Fitting a nanobody to a DUF1795 protein surface

A site that mixes hydrophobic side chains with charges of both signs poses a double problem: a binder must cover the nonpolar surface while accommodating the charges beside it. The target here, a DUF1795 domain-containing protein from Eubacteriales, offered such a site across a helix and neighbouring strands and loops. All structures and binding outcomes below were computed predictions, not experimental measurements.

Target sequence: MFRFNRGNLAEQDFHQPNHLQKIVSEEYHLIPFQVYGVSILHPDTWQIYVNPSKSFAFHDGFAKIDRSADKHSPDQASLSLRWAKLKKETTIDEYMQEIQVQYKRKQKKNRKDRFEIVSIEPVDGLPHKAYLMHSSIRANHSVYRSFGKEETILSLQLTTYCDVTKRLVIASIASTPEDFKQKEEMYKKILFSLTCH

Starting nanobody sequence: QVQLVESGGGLVQAGGSLRLSCAASGIRFSLYDMAWYRQDPGKQRALVARIDFAGSTDYDDSVKGRFTISRDNAKNTVHLQMNSLKPEDTAVYYCNADFFDRIFDYWGQGTQVTVSS

The two are predicted to dock like this:
Amino acid sequence: MFRFNRGNLAEQDFHQPNHLQKIVSEEYHLIPFQVYGVSILHPDTWQIYVNPSKSFAFHDGFAKIDRSADKHSPDQASLSLRWAKLKKETTIDEYMQEIQVQYKRKQKKNRKDRFEIVSIEPVDGLPHKAYLMHSSIRANHSVYRSFGKEETILSLQLTTYCDVTKRLVIASIASTPEDFKQKEEMYKKILFSLTCH
Amino acid sequence: QVQLVESGGGLVQAGGSLRLSCAASGIRFSLYDMAWYRQDPGKQRALVARIDFAGSTDYDDSVKGRFTISRDNAKNTVHLQMNSLKPEDTAVYYCNADFFDRIFDYWGQGTQVTVSS
């Protein structure tokens, strides 16, 4: 028996109809993760990981905010947040160009695997220059393999340059195609909640 | 065409010093995380030191306090200053460039370091 919930606490739709009929859905309450002027919303049930062997400071840091996974559930998702001071000889456009060059180069060298940028679009109307990238990776790598089968992973990445702090700030959600089919609107809401100062 | 070219290896007495250099071409160097790995005969490559594109460093415990990694984005080079060398430091040392969380990486051909007793 599962509990039905639609997200915000004020909008919980809880049904306890006749004993034999219950509807269950995954509950998401979006809460902020805030550090060094960078902020992003995430579901309150996801776990936050900071790597102690990497910098975690105003000018450089990394956090991973993941949905807990059962090895019997294909419904894994990962939110990555990176910020790094961009050296003045490097721009966000150069960063986005390098990604494109490297995807093309890797695809040429790996005929069995698939590394595809589906789209890169500038995001208009935001206070800072930003790009939204869709990508698809189908690989025989241990990073993306689960239980001996080749998996496709979709990634939605918002990359922005903060003119105030001089930082490149990158938020990325990676998950399965089936998970994205069901939760893409929530994932976009999470990504577009990013503030960088 | 991407190239990583190591130099500065050689034979040195225990307690001595060497400075390894890696010159990169064909990449936008300032966007890459750089690292030095070592390979002992018959073993797999192991991380020695890394420096990310923001300048943050990390070291294997066995070399902390003796080795220093640094980068020069203007010259597209990364360096490993190796002090207080021990015979156990004998290995082939490889330069590595990593972009986009190990999805895109490149390797040099390596430079031999030999530390004699």
């Amino acid at each position: 028996m599962f509990r039905f919930n639609r997200g915000n606490l004020a909008e919980q739709d809880f049904h306890q109809p006749n004993h034999l009929q219950k509807i269950v859905s995954e509950e998401y309450h979006l809460i902020p993760f805030q550090v060094y002027g960078v902020s992003i919303l995430h579901p309150d049930t996801w776990q936050i990981y900071v790597n102690p062997s990497k910098s975690f400071a105003f000018h450089d840091g990394f956090a991973k905010i993941d949905r807990s996974a059962d090895k019997h559930s294909p419904d894994q998702a990962s939110l990555s947040l990176r910020w790094a001071k961009l050296k003045k000889e490097t721009t966000i456009d150069e960063y986005m160009q390098e990604i494109q060059v490297q995807y093309k180069r890797k695809q040429k060298k790996n005929r069995k695997d698939r590394f595809e940028i589906v789209s890169i679009e500038p995001v208009d109307g935001l206070p800072h220059k930003a790009y939204l990238m869709h990508s698809s990776i189908r690989a025989n790598h241990s990073v993306y393999r689960s239980f001996g089968k080749e998996e496709t992973i979709l990634s939605l990445q918002l990359t922005t340059y903060c003119d105030v702090t001089k930082r490149l700030v990158i938020a990325s959600i990676a998950s399965t195609p089936e998970d994205f089919k069901q939760k893409e609107e929530m994932y976009k809401k999470i990504l577009f909640s990013l503030t960088c100062h | 065409q991407v190239q990583l070219v190591e130099s500065g290896g050689g034979l040195v007495q225990a307690g001595g010093s060497l400075r390894l250099s890696c010159a990169a071409s064909g990449i936008r160097f300032s966007l890459y995380d750089m690292a030095w790995y070592r390979q002992d005969p018959g073993k797999q490559r192991a991380l020695v030191a890394r420096i990310d594109f923001a300048g943050s460093t990390d070291y294997d415990d066995s070399v902390k306090g003796r080795f220093t990694i640094s980068r020069d984005n203007a010259k597209n080079t990364v360096h490993l200053q190796m002090n207080s060398l021990k015979p156990e430091d004998t290995a082939v040392y490889y330069c590595n460039a990593d972009f986009f969380d190990r999805i895109f990486d490149y390797w040099g051909q390596g430079t031999q370091v030999t530390v004699s007793s």

Residues were numbered sequentially along each chain, not by an antibody scheme. Each variant was made from, and compared with, the best design so far, called the template.

The first variant carried A54G in the binder's CDR2, where alanine had grazed target A84 and K87. Predicted binding improved, and the mutation entered the template. Glycine lay lightly against target K85 and K87, while binder D52 gained packing against target D60. Removing the methyl group may have let the loop settle more comfortably.

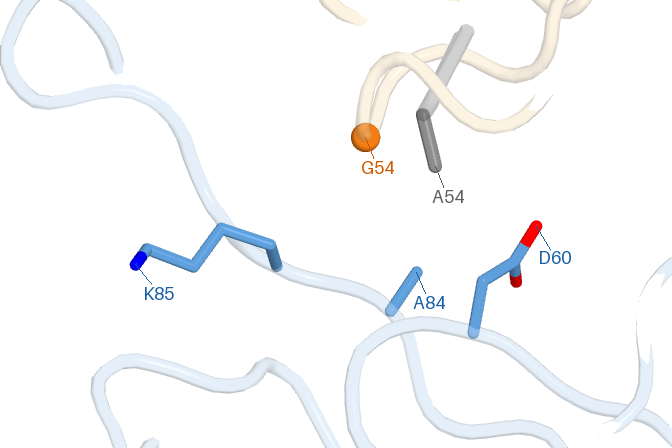
A54G is shown near target D60, A84 and K85, with the old side chain gray, the new residue orange and target residues blue. Only one of the repeated predictions is pictured each time, with dashes for its possible hydrogen bonds; the text follows the consensus of the predictions, so the two can differ.

In D33E+S56D, the CDR1 aspartate had formed a salt bridge with target R82, and the CDR2 serine had rested on target D60. The pair was expected to weaken the complex greatly and was dropped. E33 kept the bridge, but D56 only brushed target H59, and binder D52 and D101 lost their packing on target D60 and F62, respectively. Repulsion between the new aspartate and target D60 was plausible, although neither mutation was tested alone.

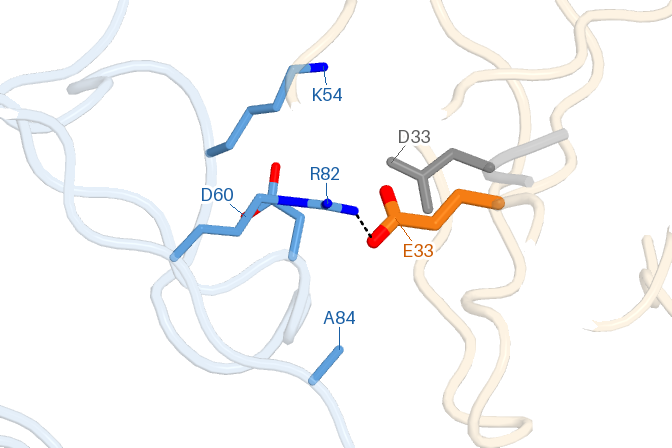
D33E is shown with target K54, D60, R82 and A84.

Y32G removed a CDR1 tyrosine that lay against target E98 and hydrogen-bonded to both E98 and Q102. Given this mutation, the binder was predicted to bind far worse, so the template stood. The variant could not be placed reliably on the target. The tyrosine had probably anchored CDR1 to the helix, a job that glycine could not do.

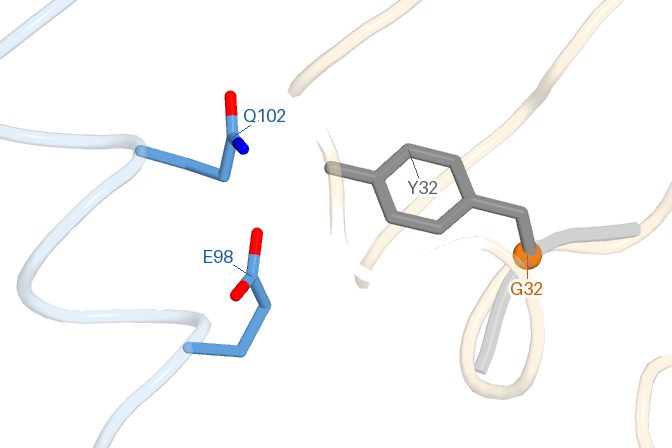
Y32G is shown with target E98 and Q102.

G26L replaced a CDR1 glycine whose backbone hydrogen-bonded to target R105. Modelled binding worsened sharply, and glycine was retained. No dependable arrangement of the complex emerged, leaving no contacts to interpret. The loop may have needed a backbone shape that glycine adopts more easily than other residues.

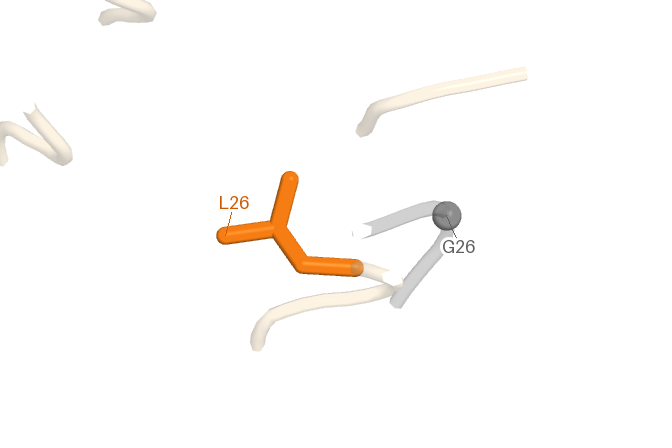
G26L is shown with no target residue close enough to be drawn.

G26M+F104L changed the same glycine together with a CDR3 phenylalanine that lay against target Q102, Y103 and K106. This variant was expected to form a much weaker complex and was set aside. Its position on the target was again uncertain. Given the G26L result, losing glycine might have sufficed, but the share due to F104L was unknown.

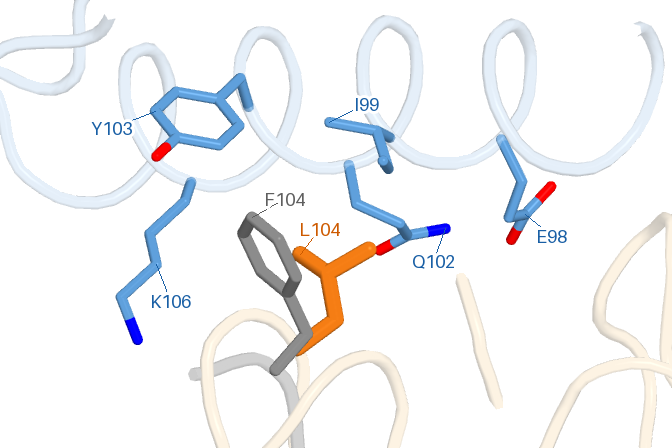
F104L is shown with the variant laid onto the template's pose, beside target E98, I99, Q102, Y103 and K106.

D105R reversed the charge of a CDR3 residue that had no consistent contact with the target. With this mutation, the binder was predicted to bind far better, and the variant became the template. The arginine made no lasting contact either. Elsewhere, the binder's G26 backbone and S56 gained hydrogen bonds to target Q102 and S55, respectively, and binder F100 exchanged target Y103 for F115, while binder D52 and F99 lost some packing. These shifts did not clearly explain the gain, which may have come from loop shape or longer-range electrostatics.

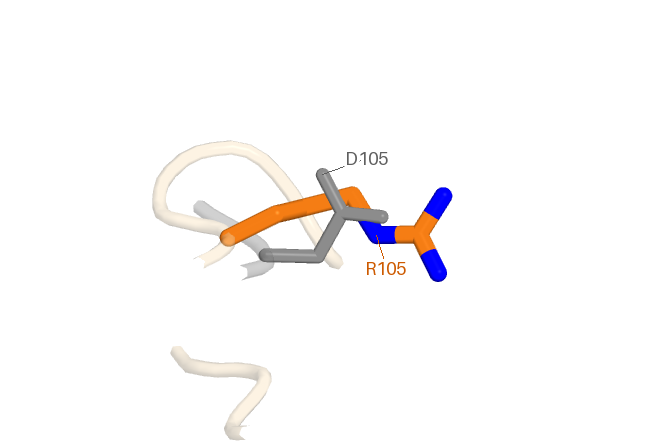
D105R is shown with no target residue near enough to appear.

R50E altered a CDR2 arginine that hydrogen-bonded to the backbone of target S53. Computed binding worsened, and the arginine stayed. The glutamate packed against target K54 and formed a salt bridge with it, but the contacts gained with D105R disappeared. An attractive local charge pair apparently did not repay the wider rearrangement.

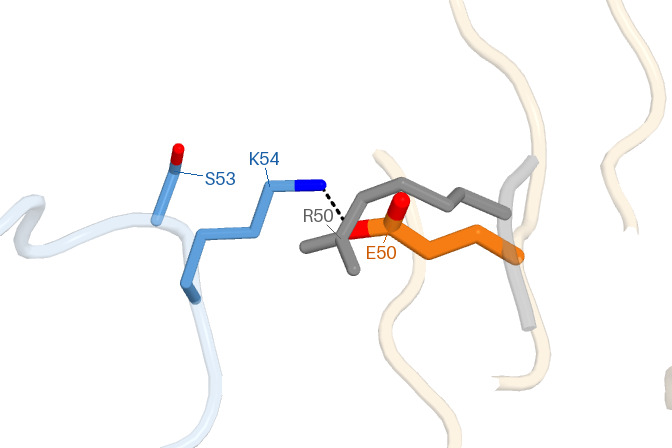
R50E is shown with target S53 and K54.

In I27Y+F104L, the CDR1 isoleucine had skimmed target E98 and Q102, while the phenylalanine had nestled among target I99, Q102, Y103, K106 and F115. The pair was expected to weaken the complex markedly and was not kept. Y27 made the same glancing contacts as isoleucine. L104 no longer reached target I99 or F115, and binder F100 left those residues for target R82 and W83. Poorer CDR3 packing was a likely cause, but F104L was not isolated.

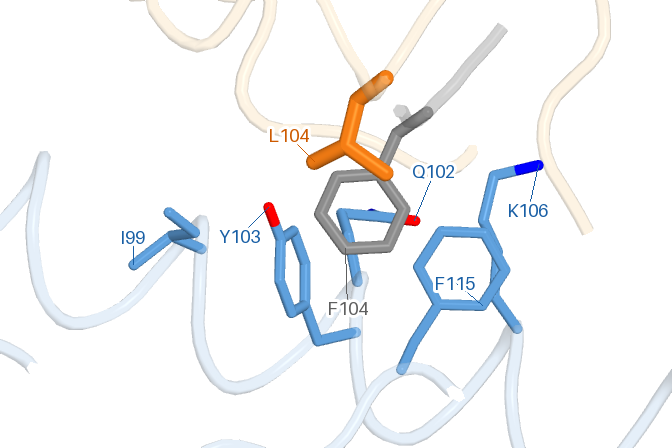
F104L is shown with target I99, Q102, Y103, K106 and F115.

G54A put alanine back where the binder's glycine lightly touched target H59, D60, R82, A84 and K85. Given the methyl group, the binder was predicted to bind worse, so glycine remained. Alanine grazed target K85 and K87, and binder S56 lost its hydrogen bond to target S55 and its packing on target D60, although binder D101 gained a salt bridge to target R82. Even a small side chain seemed to disturb CDR2.

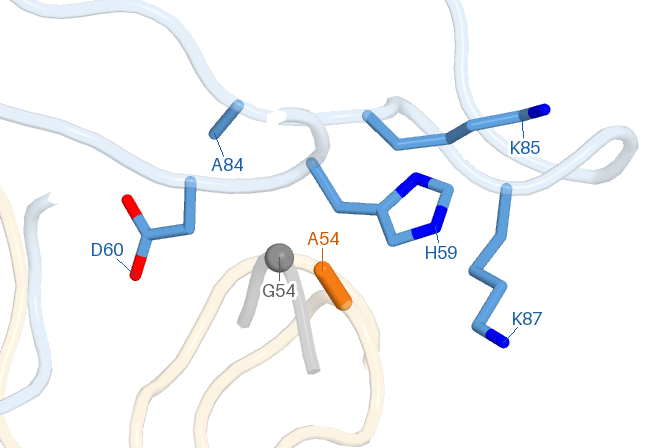
G54A is shown with target H59, D60, A84, K85 and K87.

R50D+F100I replaced the arginine bonded to the backbone of target S53 and a CDR3 phenylalanine resting on target I99, F115 and M133. Predicted binding declined, and the template was unchanged. D50 formed a salt bridge with target K54, while I100 reached only target I99. The binder also lost backbone hydrogen bonds to target Q102 and K106. Either the charge reversal or the smaller hydrophobic side chain could have been responsible.

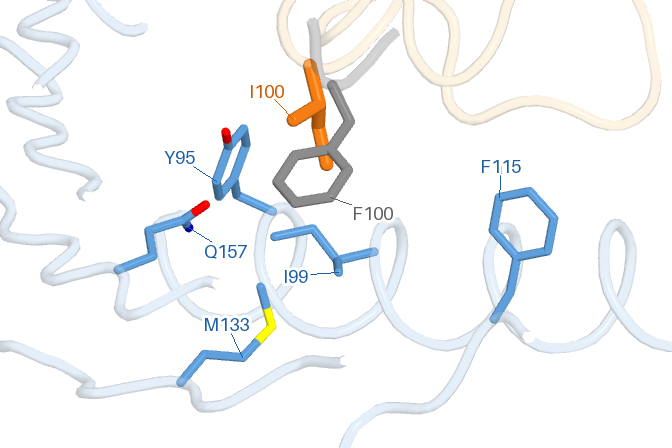
F100I is shown with target Y95, I99, F115, M133 and Q157.

R28D changed a CDR1 arginine that lay along target E94 and E98, forming a salt bridge to the former and a backbone hydrogen bond to the latter. The mutation was expected to weaken the complex severely and was discarded. Aspartate kept the contacts with target E98 but lost the bridge, and binder S30 lost its hydrogen bond to target T90. Placing a carboxylate beside two glutamates probably turned attraction into repulsion.

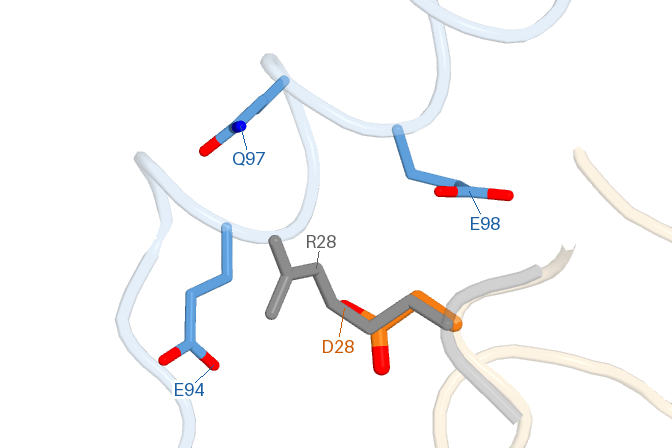
R28D is shown with target E94, Q97 and E98.

F99V replaced a CDR3 ring seated on target Y95, E98 and I99. With valine there, the binder was predicted to bind far worse, and phenylalanine was kept. Valine scarcely reached target Y95, binder F100 shifted from target F115 to Y95, and binder I103 lost its backbone hydrogen bond to target K106. The side chain was probably too short to cover this face of the helix.

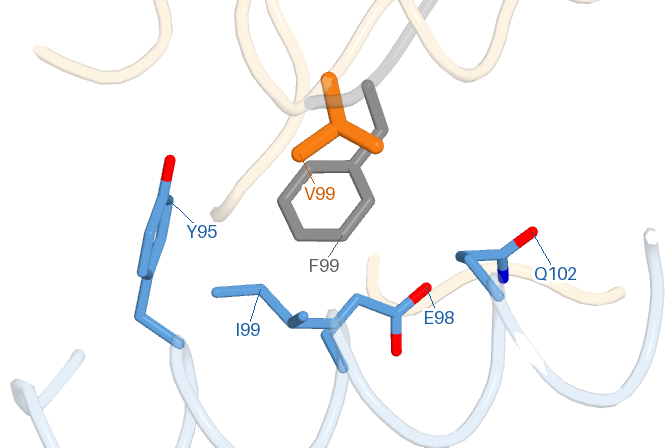
F99V is shown with target Y95, E98, I99 and Q102.

G54E+S56P altered the lightly contacting CDR2 glycine and a serine that hydrogen-bonded to target S55 and D60. Modelled binding fell steeply, and neither mutation was retained. E54 packed against target A84 and K85 and hydrogen-bonded to the latter's backbone, but P56 made no stable contact. Loss of the hydroxyl, a stiffer loop or added bulk and charge could each have contributed.

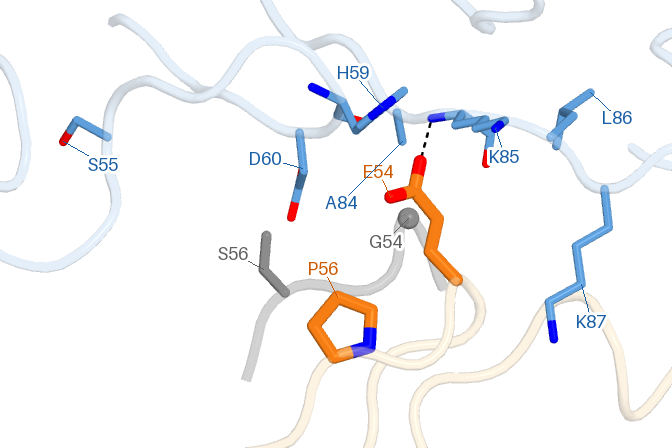
G54E+S56P is shown with target S55, H59, D60, A84, K85, L86 and K87.

G54Y changed that glycine alone, at its loose contact with the target's strands and loops. The mutation was expected to give a much weaker complex, and the template stood. Tyrosine lay against target D60 and K85, but binder S56 lost the same contacts as it had with G54A. This suggested that a side chain at position 54 displaced its neighbour, even when it found packing of its own.

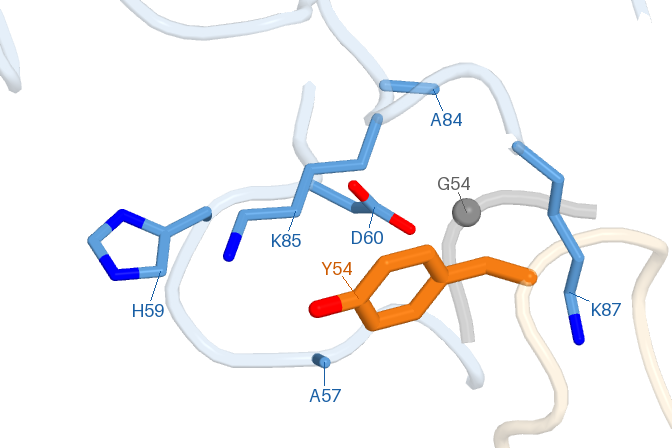
G54Y is shown with target A57, H59, D60, A84, K85 and K87.

D52T+D101L replaced two binder aspartates, one in CDR2 near the similarly charged target D60 and one in CDR3 without a regular partner. Given both mutations, the binder was predicted to bind better, and the variant became the template. T52 packed against target D60, L101 against target R82 and I170, and binder R50 gained a salt bridge to target D60, although some hydrogen bonds elsewhere were lost. Relief of repulsion and new hydrophobic packing were both plausible reasons, and their effects could not be separated.

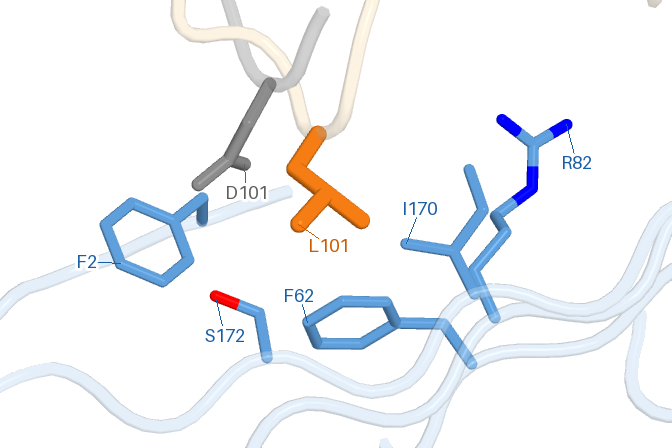
D101L is shown with target F2, F62, R82, I170 and S172.

The best design overall thus carried D52T+A54G+D101L+D105R. Its predicted binding was far better than that of the starting nanobody, and its interface was modelled with confidence.

Final nanobody sequence: QVQLVESGGGLVQAGGSLRLSCAASGIRFSLYDMAWYRQDPGKQRALVARITFGGSTDYDDSVKGRFTISRDNAKNTVHLQMNSLKPEDTAVYYCNADFFLRIFRYWGQGTQVTVSS

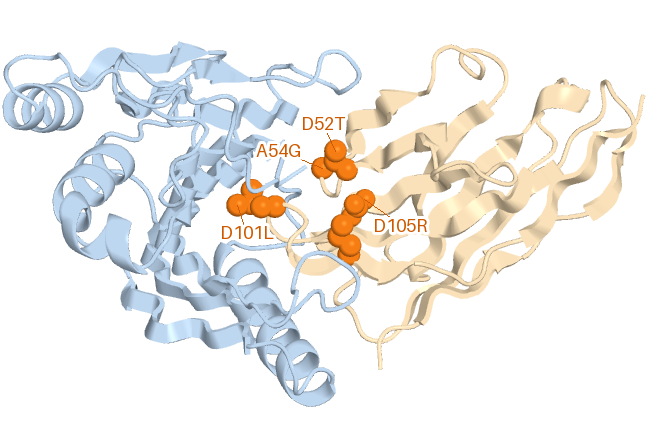
The final complex is shown with the target pale blue, the binder pale orange and the side chains that differ from the start as orange spheres.

Against this target, the predictions favored large hydrophobic side chains in CDR3. Binder F99, F100 and F104 covered the target helix around Y95, I99 and Y103, while binder L101 reached target R82 and I170 on the strands. Of these positions, only 99 was tested alone. In CDR1, they favored arginine at 28 facing target E94 and E98, and tyrosine at 32 to hydrogen-bond with target E98 and Q102. Glycine was preferred at binder positions 26 and 54, and small, neutral polar residues at 52 and 56 appeared to suit target D60, though only paired mutations supported this.

Arginine was also favored at binder position 50 and, despite making no direct contact, at 105. The changes to avoid were filling the glycine positions, shrinking the aromatic residues and adding negative charge, which accompanied poorer predicted binding even when it created a new salt bridge.